# Fitting a minibinder to the single-strand DNA-binding protein RPA1

A surface that mixes exposed aromatic rings with flexible, positively charged loops asks two things of a binder. Nonpolar side chains have to cover the rings, while polar groups close by have to replace the hydrogen bonds that water would otherwise supply. That was the problem posed by this site on the single-strand DNA-binding protein RPA1, also called RFA1.

Target sequence: MTTIDEAKNMRSGINVEGTVERKSEVRNVNTKAGSTVDVADAMLVDNGMEIKITLWAEDANNIQNGDKIKIENGYTNEFKGEVQLGKGKFGKLEKI

Starting minibinder, 76 residues long: DQEEEENQRLAQEAEALLNEVERMEPEEELSPEFNDAGNEMMVLLVFPTGDPRRDARRLRRYYRIFRRFYRQLFGQ

This is the structural model for those sequences.
């Protein structure tokens, strides 16, 4: 398990916990393949540290503000200079 | 139009393979290279960078890497 600030300096294999805050509305986006996926943005907050996260598919709909979650085998992506955390295609996200 | 069709087929193949591996729910952690290629493909499929030709080249590169590991792990 890493801290949120440590996770910001990692690329993949990230194991982190925190509370979900400031979740966006869910939006249905088209992939390059022509399929669709639900996406929402939020902040993951722990011990005064925070990182932007992307919630995908069922997580976008099921995870709400105030939920405490654990991510295993997460990844980070940099978009417009901002680091964003995600569960990854092969990671896990659980309410705890 | 031909380039766009090729890029569309690549995207469809990449997404299909990602979904297949996800459905298998492998118990062992994937190697770092396999895992990273999969995540890079996922990001490129959903969040284009604004440079579609570069995005397509990157997707093709990671797809080749991902497919190679897939064959090693699953015998295809």
């Amino acid at each position: 398990m890493t801290t949120i600030d440590e996770a910001k300096n990692m690329r993949s294999g990230i194991n982190v916990e925190g509370t979900v805050e400031r979740k966006s509305e869910v939006r249905n986006v088209n992939t390059k393949a022509g399929s669709t996926v639900d996406v929402a943005d939020a902040m993951l907050v722990d011990n005064g540290m925070e990182i932007k996260i992307t919630l995908w598919a069922e997580d976008a709909n099921n995870i709400q503000n105030g939920d405490k979650i654990k991510i295993e085998n997460g990844y980070t992506n940099e978009f417009k200079g901002e680091v964003q955390l995600g569960k990854g295609k092969f990671g896990k996200l659980e309410k705890i | 139009d031909q380039e766009e069709e090729e890029n569309q087929r690549l995207a469809q193949e990449a997404e299909a393979l990602l979904n297949e591996v996800e459905r298998m729910e492998p118990e062992e952690e994937l190697s770092p290279e396999f895992n990273d290629a999969g995540n890079e493909m996922m990001v490129l499929l959903v969040f284009p960078t604004g440079d579609p030709r570069r995005d397509a080249r990157r997707l093709r590169r990671y797809y080749r890497i991902f497919r190679r590991f897939y064959r090693q792990l699953f015998g295809q």

The binder's first helix ran past two target loops, one carrying Lys32 and Ala33, the other Lys89 and Phe90. Its second helix lay across target Trp56 and Tyr75, and its third reached target Phe90.

Each design below added mutations to the best binder so far, called the baseline. All structures and outcomes were computed predictions, and none was tested experimentally.

## The first helix and the lysine loops

The first design changed alanine 11 to leucine, leucine 18 to aspartate and asparagine 39 to serine. It scored far below the baseline and had no reliable placement on the target. Binder Leu18 had rested against target Lys89 and Phe90, and Asn39 had hydrogen bonded to that lysine's backbone. Aspartate may have been a poor cover for the ring, or serine too short for the bond.

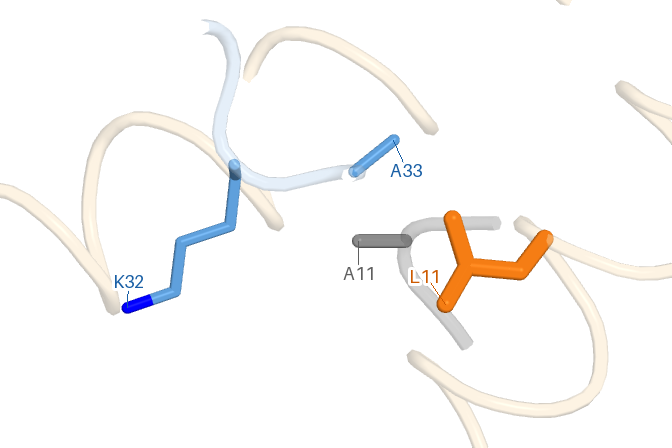
Alanine 11 to leucine, overlaid on the earlier pose, with the old side chain gray, the new one orange and target Lys32 and Ala33 blue. The close-ups each come from a single predicted structure, whose polar contacts are dashed; the text counts only contacts that most of the models share.

Changing glutamate 15 to aspartate, glutamate 22 to phenylalanine, phenylalanine 47 to glutamine and tyrosine 62 to asparagine also scored far below the baseline, leaving the pose uncertain. Binder Glu15 had hydrogen bonded to target Thr31 and Ser35, Glu22 had formed a salt bridge with target Lys89, and Phe47 had leaned on target Trp56. Lost reach, charge or aromatic surface could each have contributed.

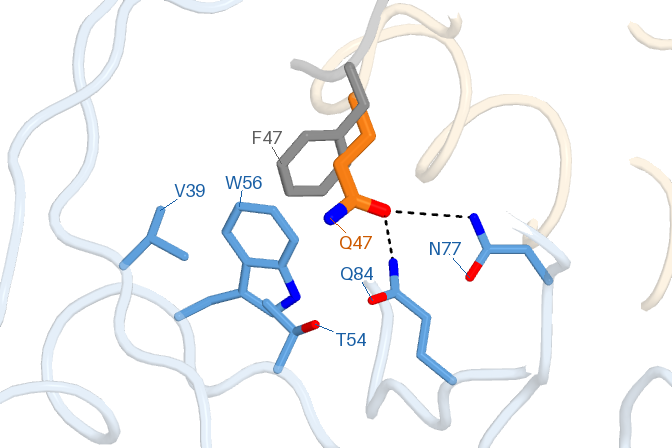
Phenylalanine 47 to glutamine, near target Val39, Thr54 and Trp56.

## The second helix and the aromatic strands

A design combining leucine 30 to methionine, aspartate 36 to threonine, glutamate 40 to histidine and methionine 42 to phenylalanine scored below the baseline. Binder position 36 lost its hydrogen bond to target Ser12, and position 40 traded a salt bridge with target Arg11 for a hydrogen bond. Binder Phe42 kept target Trp56 but lost Tyr75, perhaps because a rigid ring could not follow the surface as methionine had.

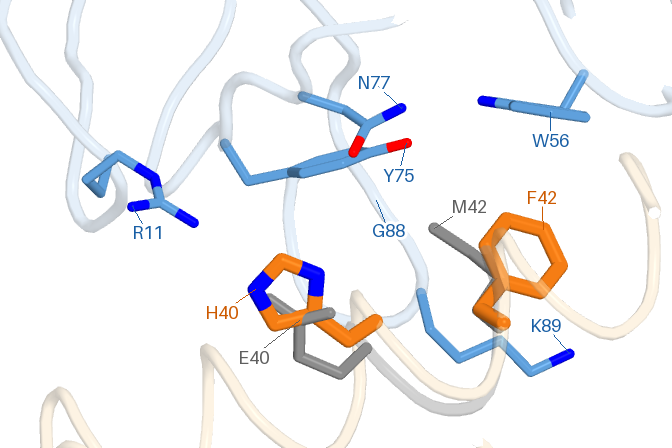
Methionine 42 to phenylalanine and glutamate 40 to histidine, with target Arg11, Trp56 and Tyr75.

Next came glutamine 12 to glutamate, valine 43 to isoleucine and leucine 73 to arginine. This design scored above the baseline and replaced it. With its extra carbon, binder Ile43 stayed on target Tyr75 and also reached Asn77. Binder Glu12 still touched target Ala33, and position 73 made no lasting contact. The broader packing was a plausible cause, though it was not tested alone.

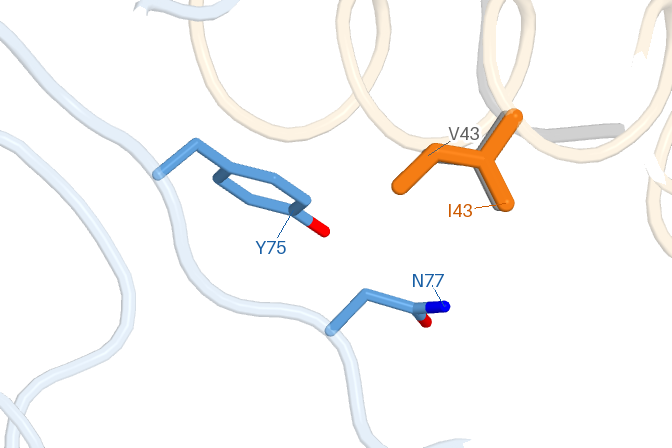
Valine 43 to isoleucine, beside target Tyr75 and Asn77.

Together, alanine 11 to leucine, glutamate 15 to glutamine and glutamate 40 to aspartate scored far below the new baseline. No dependable pose emerged. Two of these swaps looked mild, but glutamine removed a charge beside the hydroxyls of target Thr31 and Ser35, and aspartate shortened the reach toward target Arg11. Leucine's bulk may also have crowded the target's Lys32 loop.

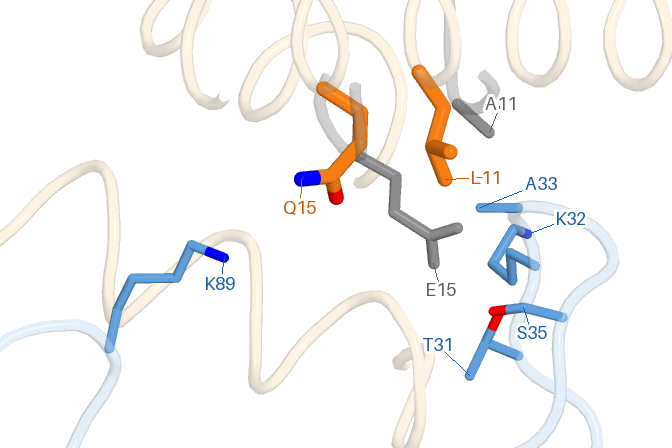
Glutamate 15 to glutamine and alanine 11 to leucine, with target Thr31, Lys32, Ala33 and Ser35.

Pairing glutamate 29 to proline with valine 46 to alanine scored above the baseline, and both mutations were carried forward. Binder Ala46 gave up target Val37 but kept Trp56, while neighboring Phe47 gained contact with target Val39. The smaller residue may have let this end of the helix settle better. Binder Pro29 had no steady partner, but could have helped by stiffening its loop.

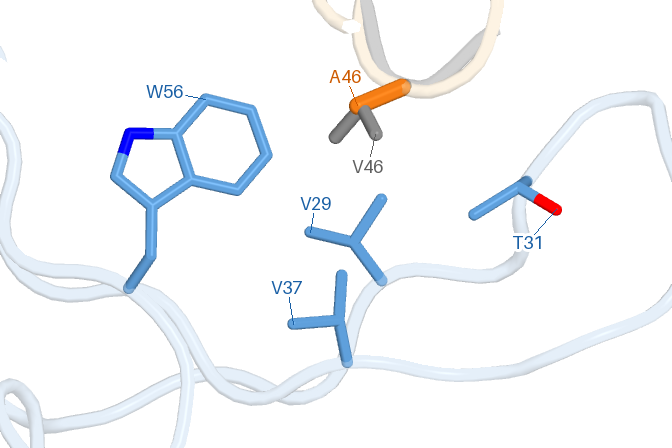
Valine 46 to alanine, among target Val29, Thr31, Val37 and Trp56.

With glutamate 15 to asparagine, asparagine 19 to aspartate and alanine 46 to tryptophan, the binder scored far below the baseline. Its Asp19 formed a salt bridge with target Lys89, and its Trp46 spread over target Thr31, Val37 and Trp56. However, position 15 lost its hydrogen bonds, binder Met42 left target Trp56, and binder Phe47 left target Val39. The large ring may have made its contacts at its neighbors' expense.

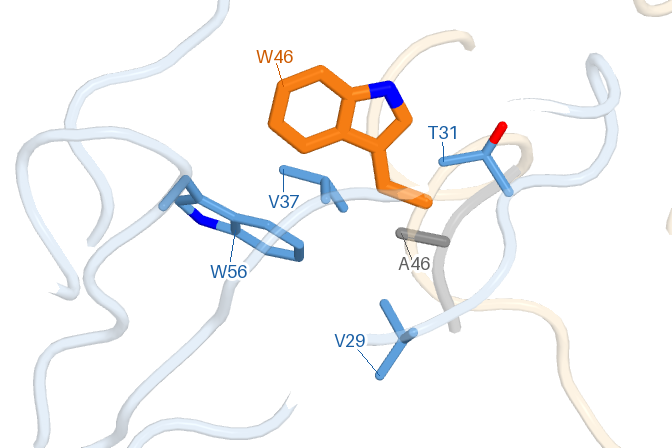
Alanine 46 to tryptophan, with target Val29, Thr31, Val37 and Trp56.

The following design changed glutamate 12 to glutamine, asparagine 35 to arginine, glycine 38 to alanine and isoleucine 43 to phenylalanine, and scored below the baseline. Binder Phe43 exchanged target Tyr75 for Phe79. Binder Arg35 and Ala38 met target Phe90, but binder Leu18 and Phe66 lost that ring, and Asn19 lost its hydrogen bond to target Lys89. The added bulk apparently displaced existing packing.

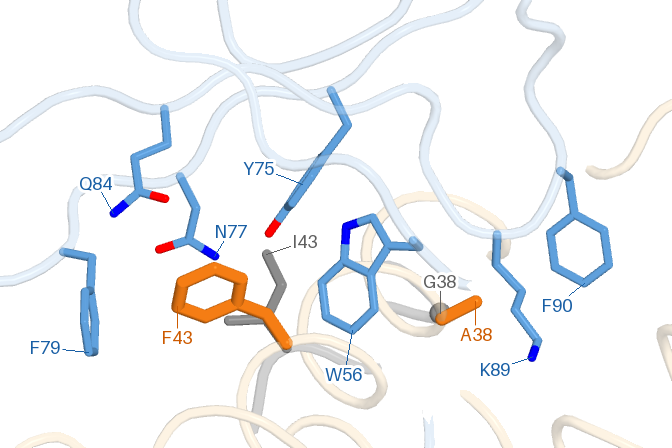
Isoleucine 43 to phenylalanine and glycine 38 to alanine, with target Tyr75, Asn77, Phe79 and Phe90.

## The rim and its polar contacts

Proline 32 to glutamate and phenylalanine 34 to methionine scored about level with the baseline and were not kept. Neither binder position had been in steady contact with the target. Afterward, Glu32 only grazed target Ser12, consistent with little change at the interface.

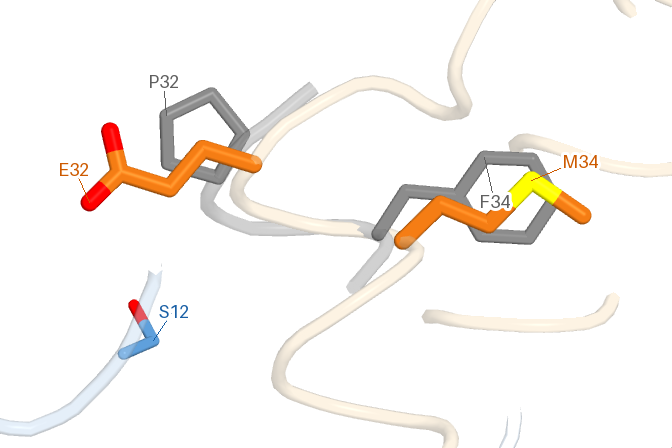
Proline 32 to glutamate and phenylalanine 34 to methionine, with target Ser12.

Aspartate 1 to serine, joined by glutamate 20 to lysine, scored below the baseline. Neither position held the target before or after, yet contacts shifted elsewhere. Binder Glu15 lost its hydrogen bond to target Thr31, and target Lys32 and Phe90 each lost and gained partners. Making the binder less negative may have been unhelpful beside lysine-bearing loops, but no direct contact explained the result.

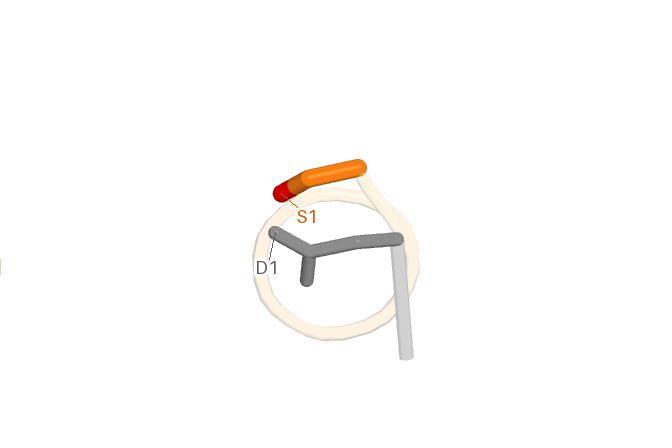
Aspartate 1 to serine, with no target residue near enough to draw.

Mutating glutamate 15 to tryptophan and glutamate 40 to tyrosine gave a design that scored below the baseline. Binder Trp15 kept a hydrogen bond to target Ser35 but merely lay against Thr31. In the baseline, binder Glu40 had paired with target Arg11 and hydrogen bonded to Tyr75, whereas Tyr40 only brushed the arginine. The rings seemed poor substitutes for the carboxylates.

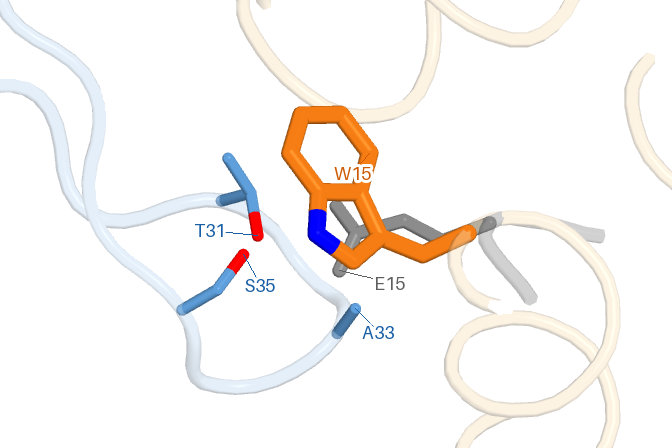
Glutamate 15 to tryptophan, beside target Thr31, Ala33 and Ser35.

The combination of glycine 38 to leucine, isoleucine 43 to alanine and leucine 45 to aspartate scored far below the baseline and could not be placed confidently. Binder Leu38 may have crowded target Phe90, while Ala43 offered less surface to target Tyr75 and Asn77. Binder Leu45 had bonded to target Lys32 backbone to backbone, so any effect of aspartate on that bond would have been indirect.

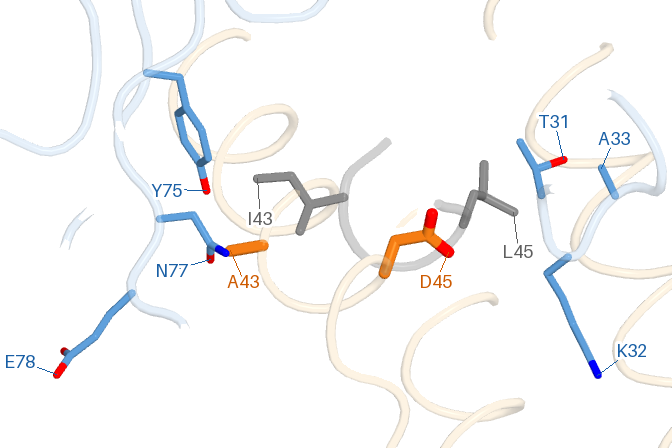
Leucine 45 to aspartate and isoleucine 43 to alanine, overlaid on the earlier pose, with target Lys32, Tyr75 and Asn77.

Another design changed leucine 30 to methionine and asparagine 35 to glutamine. It scored below the baseline. Binder Gln35 preserved the hydrogen bond to target Asn73 and joined other second-helix residues on target Phe90, which Met30 now hardly reached. Farther away, binder Gln8 and Glu15 lost hydrogen bonds around the target's Lys32 loop, suggesting that a shift on one side had loosened the other.

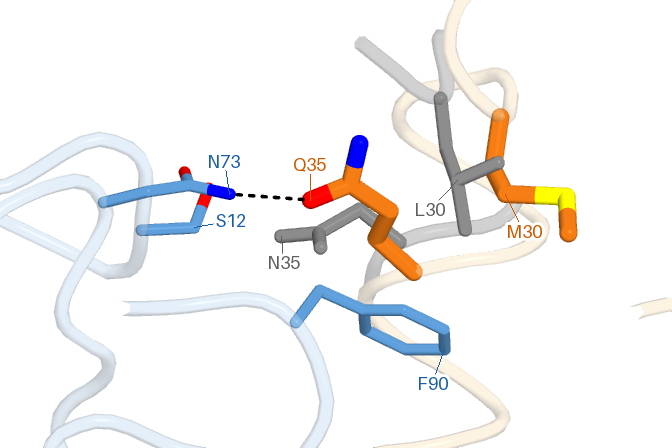
Asparagine 35 to glutamine and leucine 30 to methionine, with target Ser12, Asn73 and Phe90.

Aspartate 1 to serine, proline 32 to glutamate, proline 52 to glutamate and phenylalanine 69 to histidine together scored above the baseline, and all four were kept. Apart from a glancing touch between binder Glu32 and target Ser12, none engaged the target, so contacts did not explain the gain. Replacing prolines may have favored the helices. The first two mutations had appeared earlier, with other partners, without an improvement.

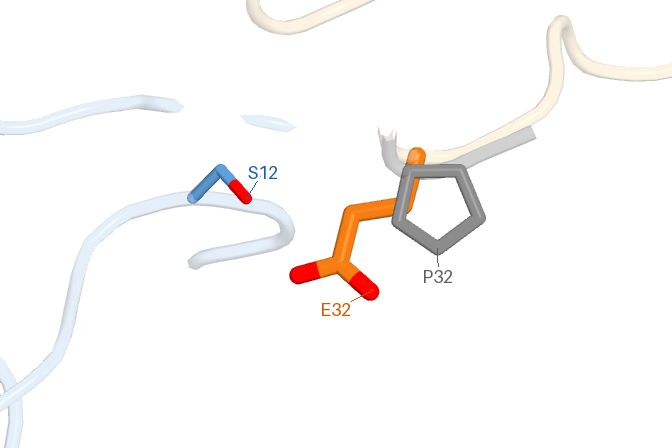
Proline 32 to glutamate, near target Ser12.

## Packing around target Trp56 and Phe90

A design carrying glutamate 22 to alanine, asparagine 35 to glutamine and alanine 46 to phenylalanine scored far below this baseline. Binder Ala22 could not keep the salt bridge to target Lys89. Binder Phe46 touched more of the target, but Met42 lost target Tyr75 and Leu45 lost its backbone bond to target Lys32. As with tryptophan, bulk at position 46 may have disturbed its neighbors, and new hydrogen bonds elsewhere did not compensate.

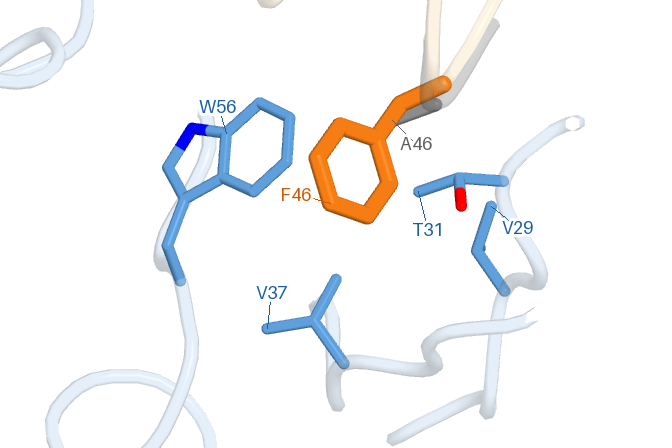
Alanine 46 to phenylalanine, among target Val29, Thr31, Val37 and Trp56.

Leucine 18 to phenylalanine with asparagine 39 to glutamine scored far below the baseline, and the complex had no trustworthy pose. Both original binder residues had met target Lys89, one by packing and one by a hydrogen bond to its backbone. Each replacement was chemically similar but larger, which suggested that size mattered at one or both positions.

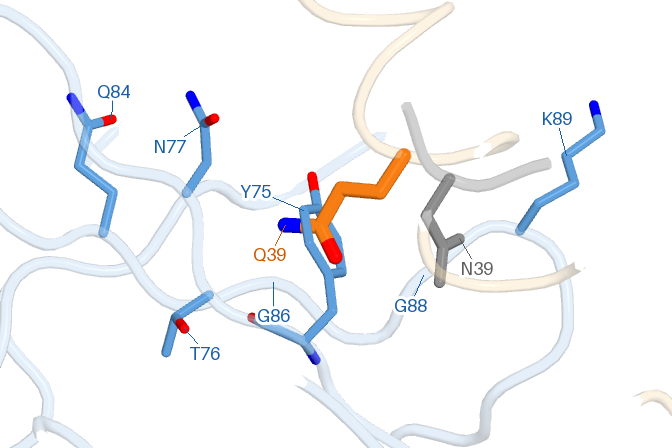
Asparagine 39 to glutamine, overlaid on the earlier pose, with target Tyr75, Gly88 and Lys89.

Changing alanine 11 to leucine and asparagine 35 to tyrosine scored below the baseline. Binder Leu11 still contacted target Lys32 and Ala33, so leucine there did not always prevent a predicted complex. Binder Tyr35 lay against target Asn73 and Phe90 without the former hydrogen bond. Binder Glu40 gained a bond to target Tyr75, but binder Glu12, Leu30 and Met42 each lost packing, perhaps outweighing it.

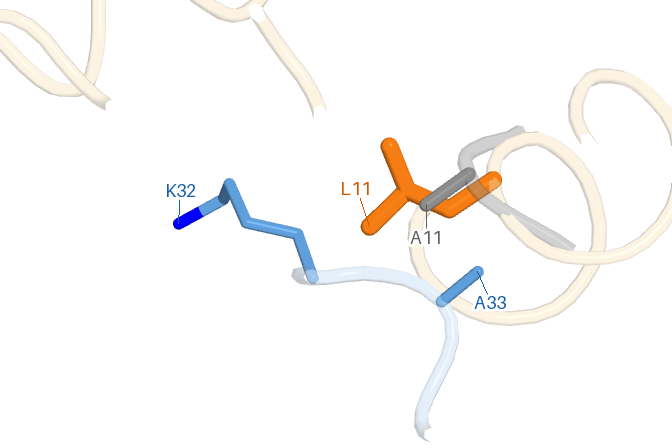
Alanine 11 to leucine, beside target Lys32 and Ala33.

Then came alanine 11 to isoleucine, glutamate 22 to isoleucine, asparagine 39 to methionine and methionine 42 to tyrosine. The design scored far below the baseline, with its placement unresolved. Binder Ile22 and Met39 lacked the polar groups that had held target Lys89 by its charge and its backbone. Tyrosine may also have fitted poorly between target Trp56 and Tyr75.

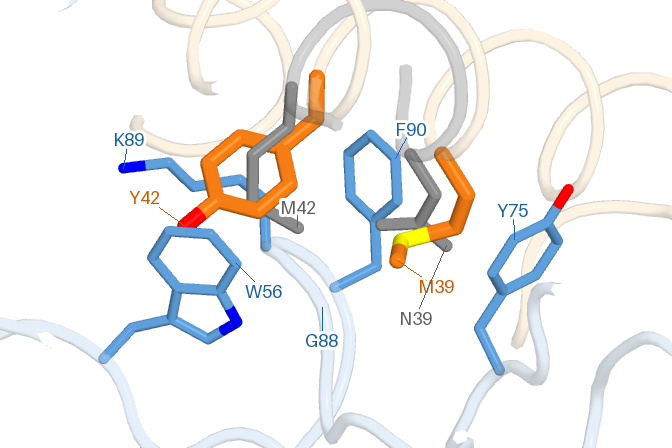
Asparagine 39 to methionine and methionine 42 to tyrosine, with target Trp56, Tyr75, Lys89 and Phe90.

With aspartate 36 to tyrosine, alanine 46 to leucine and phenylalanine 47 to aspartate, the binder scored far below the baseline. Its position 36 switched from target Ser12 to Arg11, and Leu46 reached target Thr31. But binder Asp47 gave up target Val39, Thr54 and Trp56, and binder Met42 also lost that tryptophan. Uncovering this largely nonpolar patch was a likely cost.

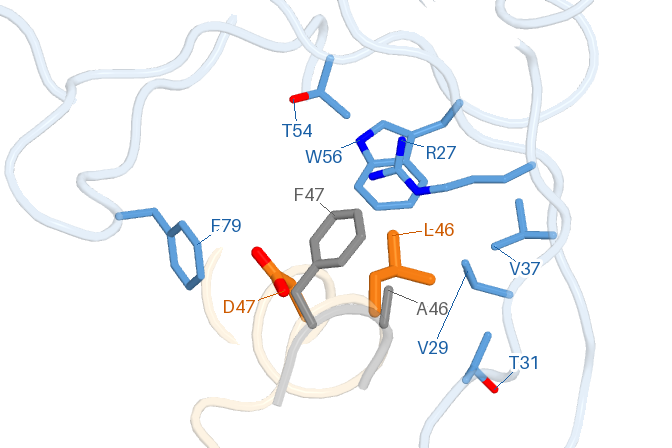
Phenylalanine 47 to aspartate and alanine 46 to leucine, with target Thr31, Thr54, Trp56 and Phe79.

## The whole interface

The best design scored far above the start. It carried glutamine 12 to glutamate, valine 43 to isoleucine and valine 46 to alanine at the interface. Elsewhere, it had acquired Ser1, Pro29, Glu32, Glu52, His69 and Arg73.

Final sequence: SQEEEENQRLAEEAEALLNEVERMEPEEPLSEEFNDAGNEMMILLAFPTGDERRDARRLRRYYRIFRRHYRQRFGQ

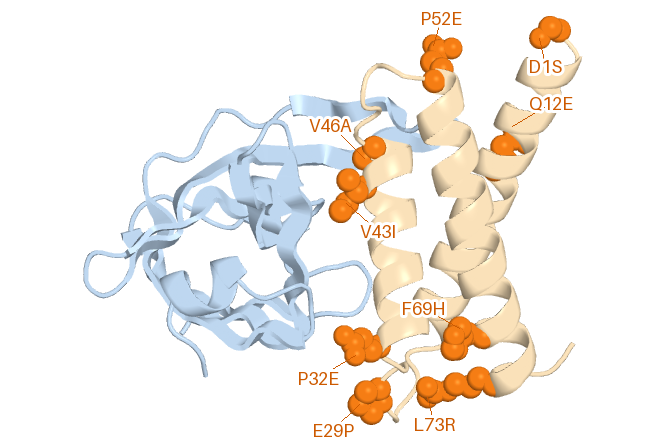
The final complex, with the target pale blue, the binder pale orange and side chains that differ from the start as orange spheres.

Because mutations always came in groups, the preferences at individual positions remained inferences. Over the target's strands, the predictions favored nonpolar binder side chains of the appropriate size: flexible Met42 between target Trp56 and Tyr75, branched Ile43 on target Tyr75 and Asn77, and small Ala46 beside aromatic Phe47 on target Trp56. Binder Leu18, Val21, Leu30 and Phe66 covered target Phe90, while binder positions 11 and 38 stayed small.

Around that packing, the predictions favored polar groups with a particular reach. These were binder Glu15 for target Thr31 and Ser35, Glu22 for target Lys89, Asp36 for target Ser12 and Glu40 for target Arg11. Short amides suited binder positions 35 and 39, facing target Asn73 and the backbone of target Lys89, respectively.

For better predicted binding, the changes to avoid were removing or resizing those polar partners, putting polar residues in place of binder Leu18 or Phe47, and adding bulk at binder positions 11, 38 or 46. Larger side chains often found new contacts, but the predictions favored designs that left the neighboring interactions intact.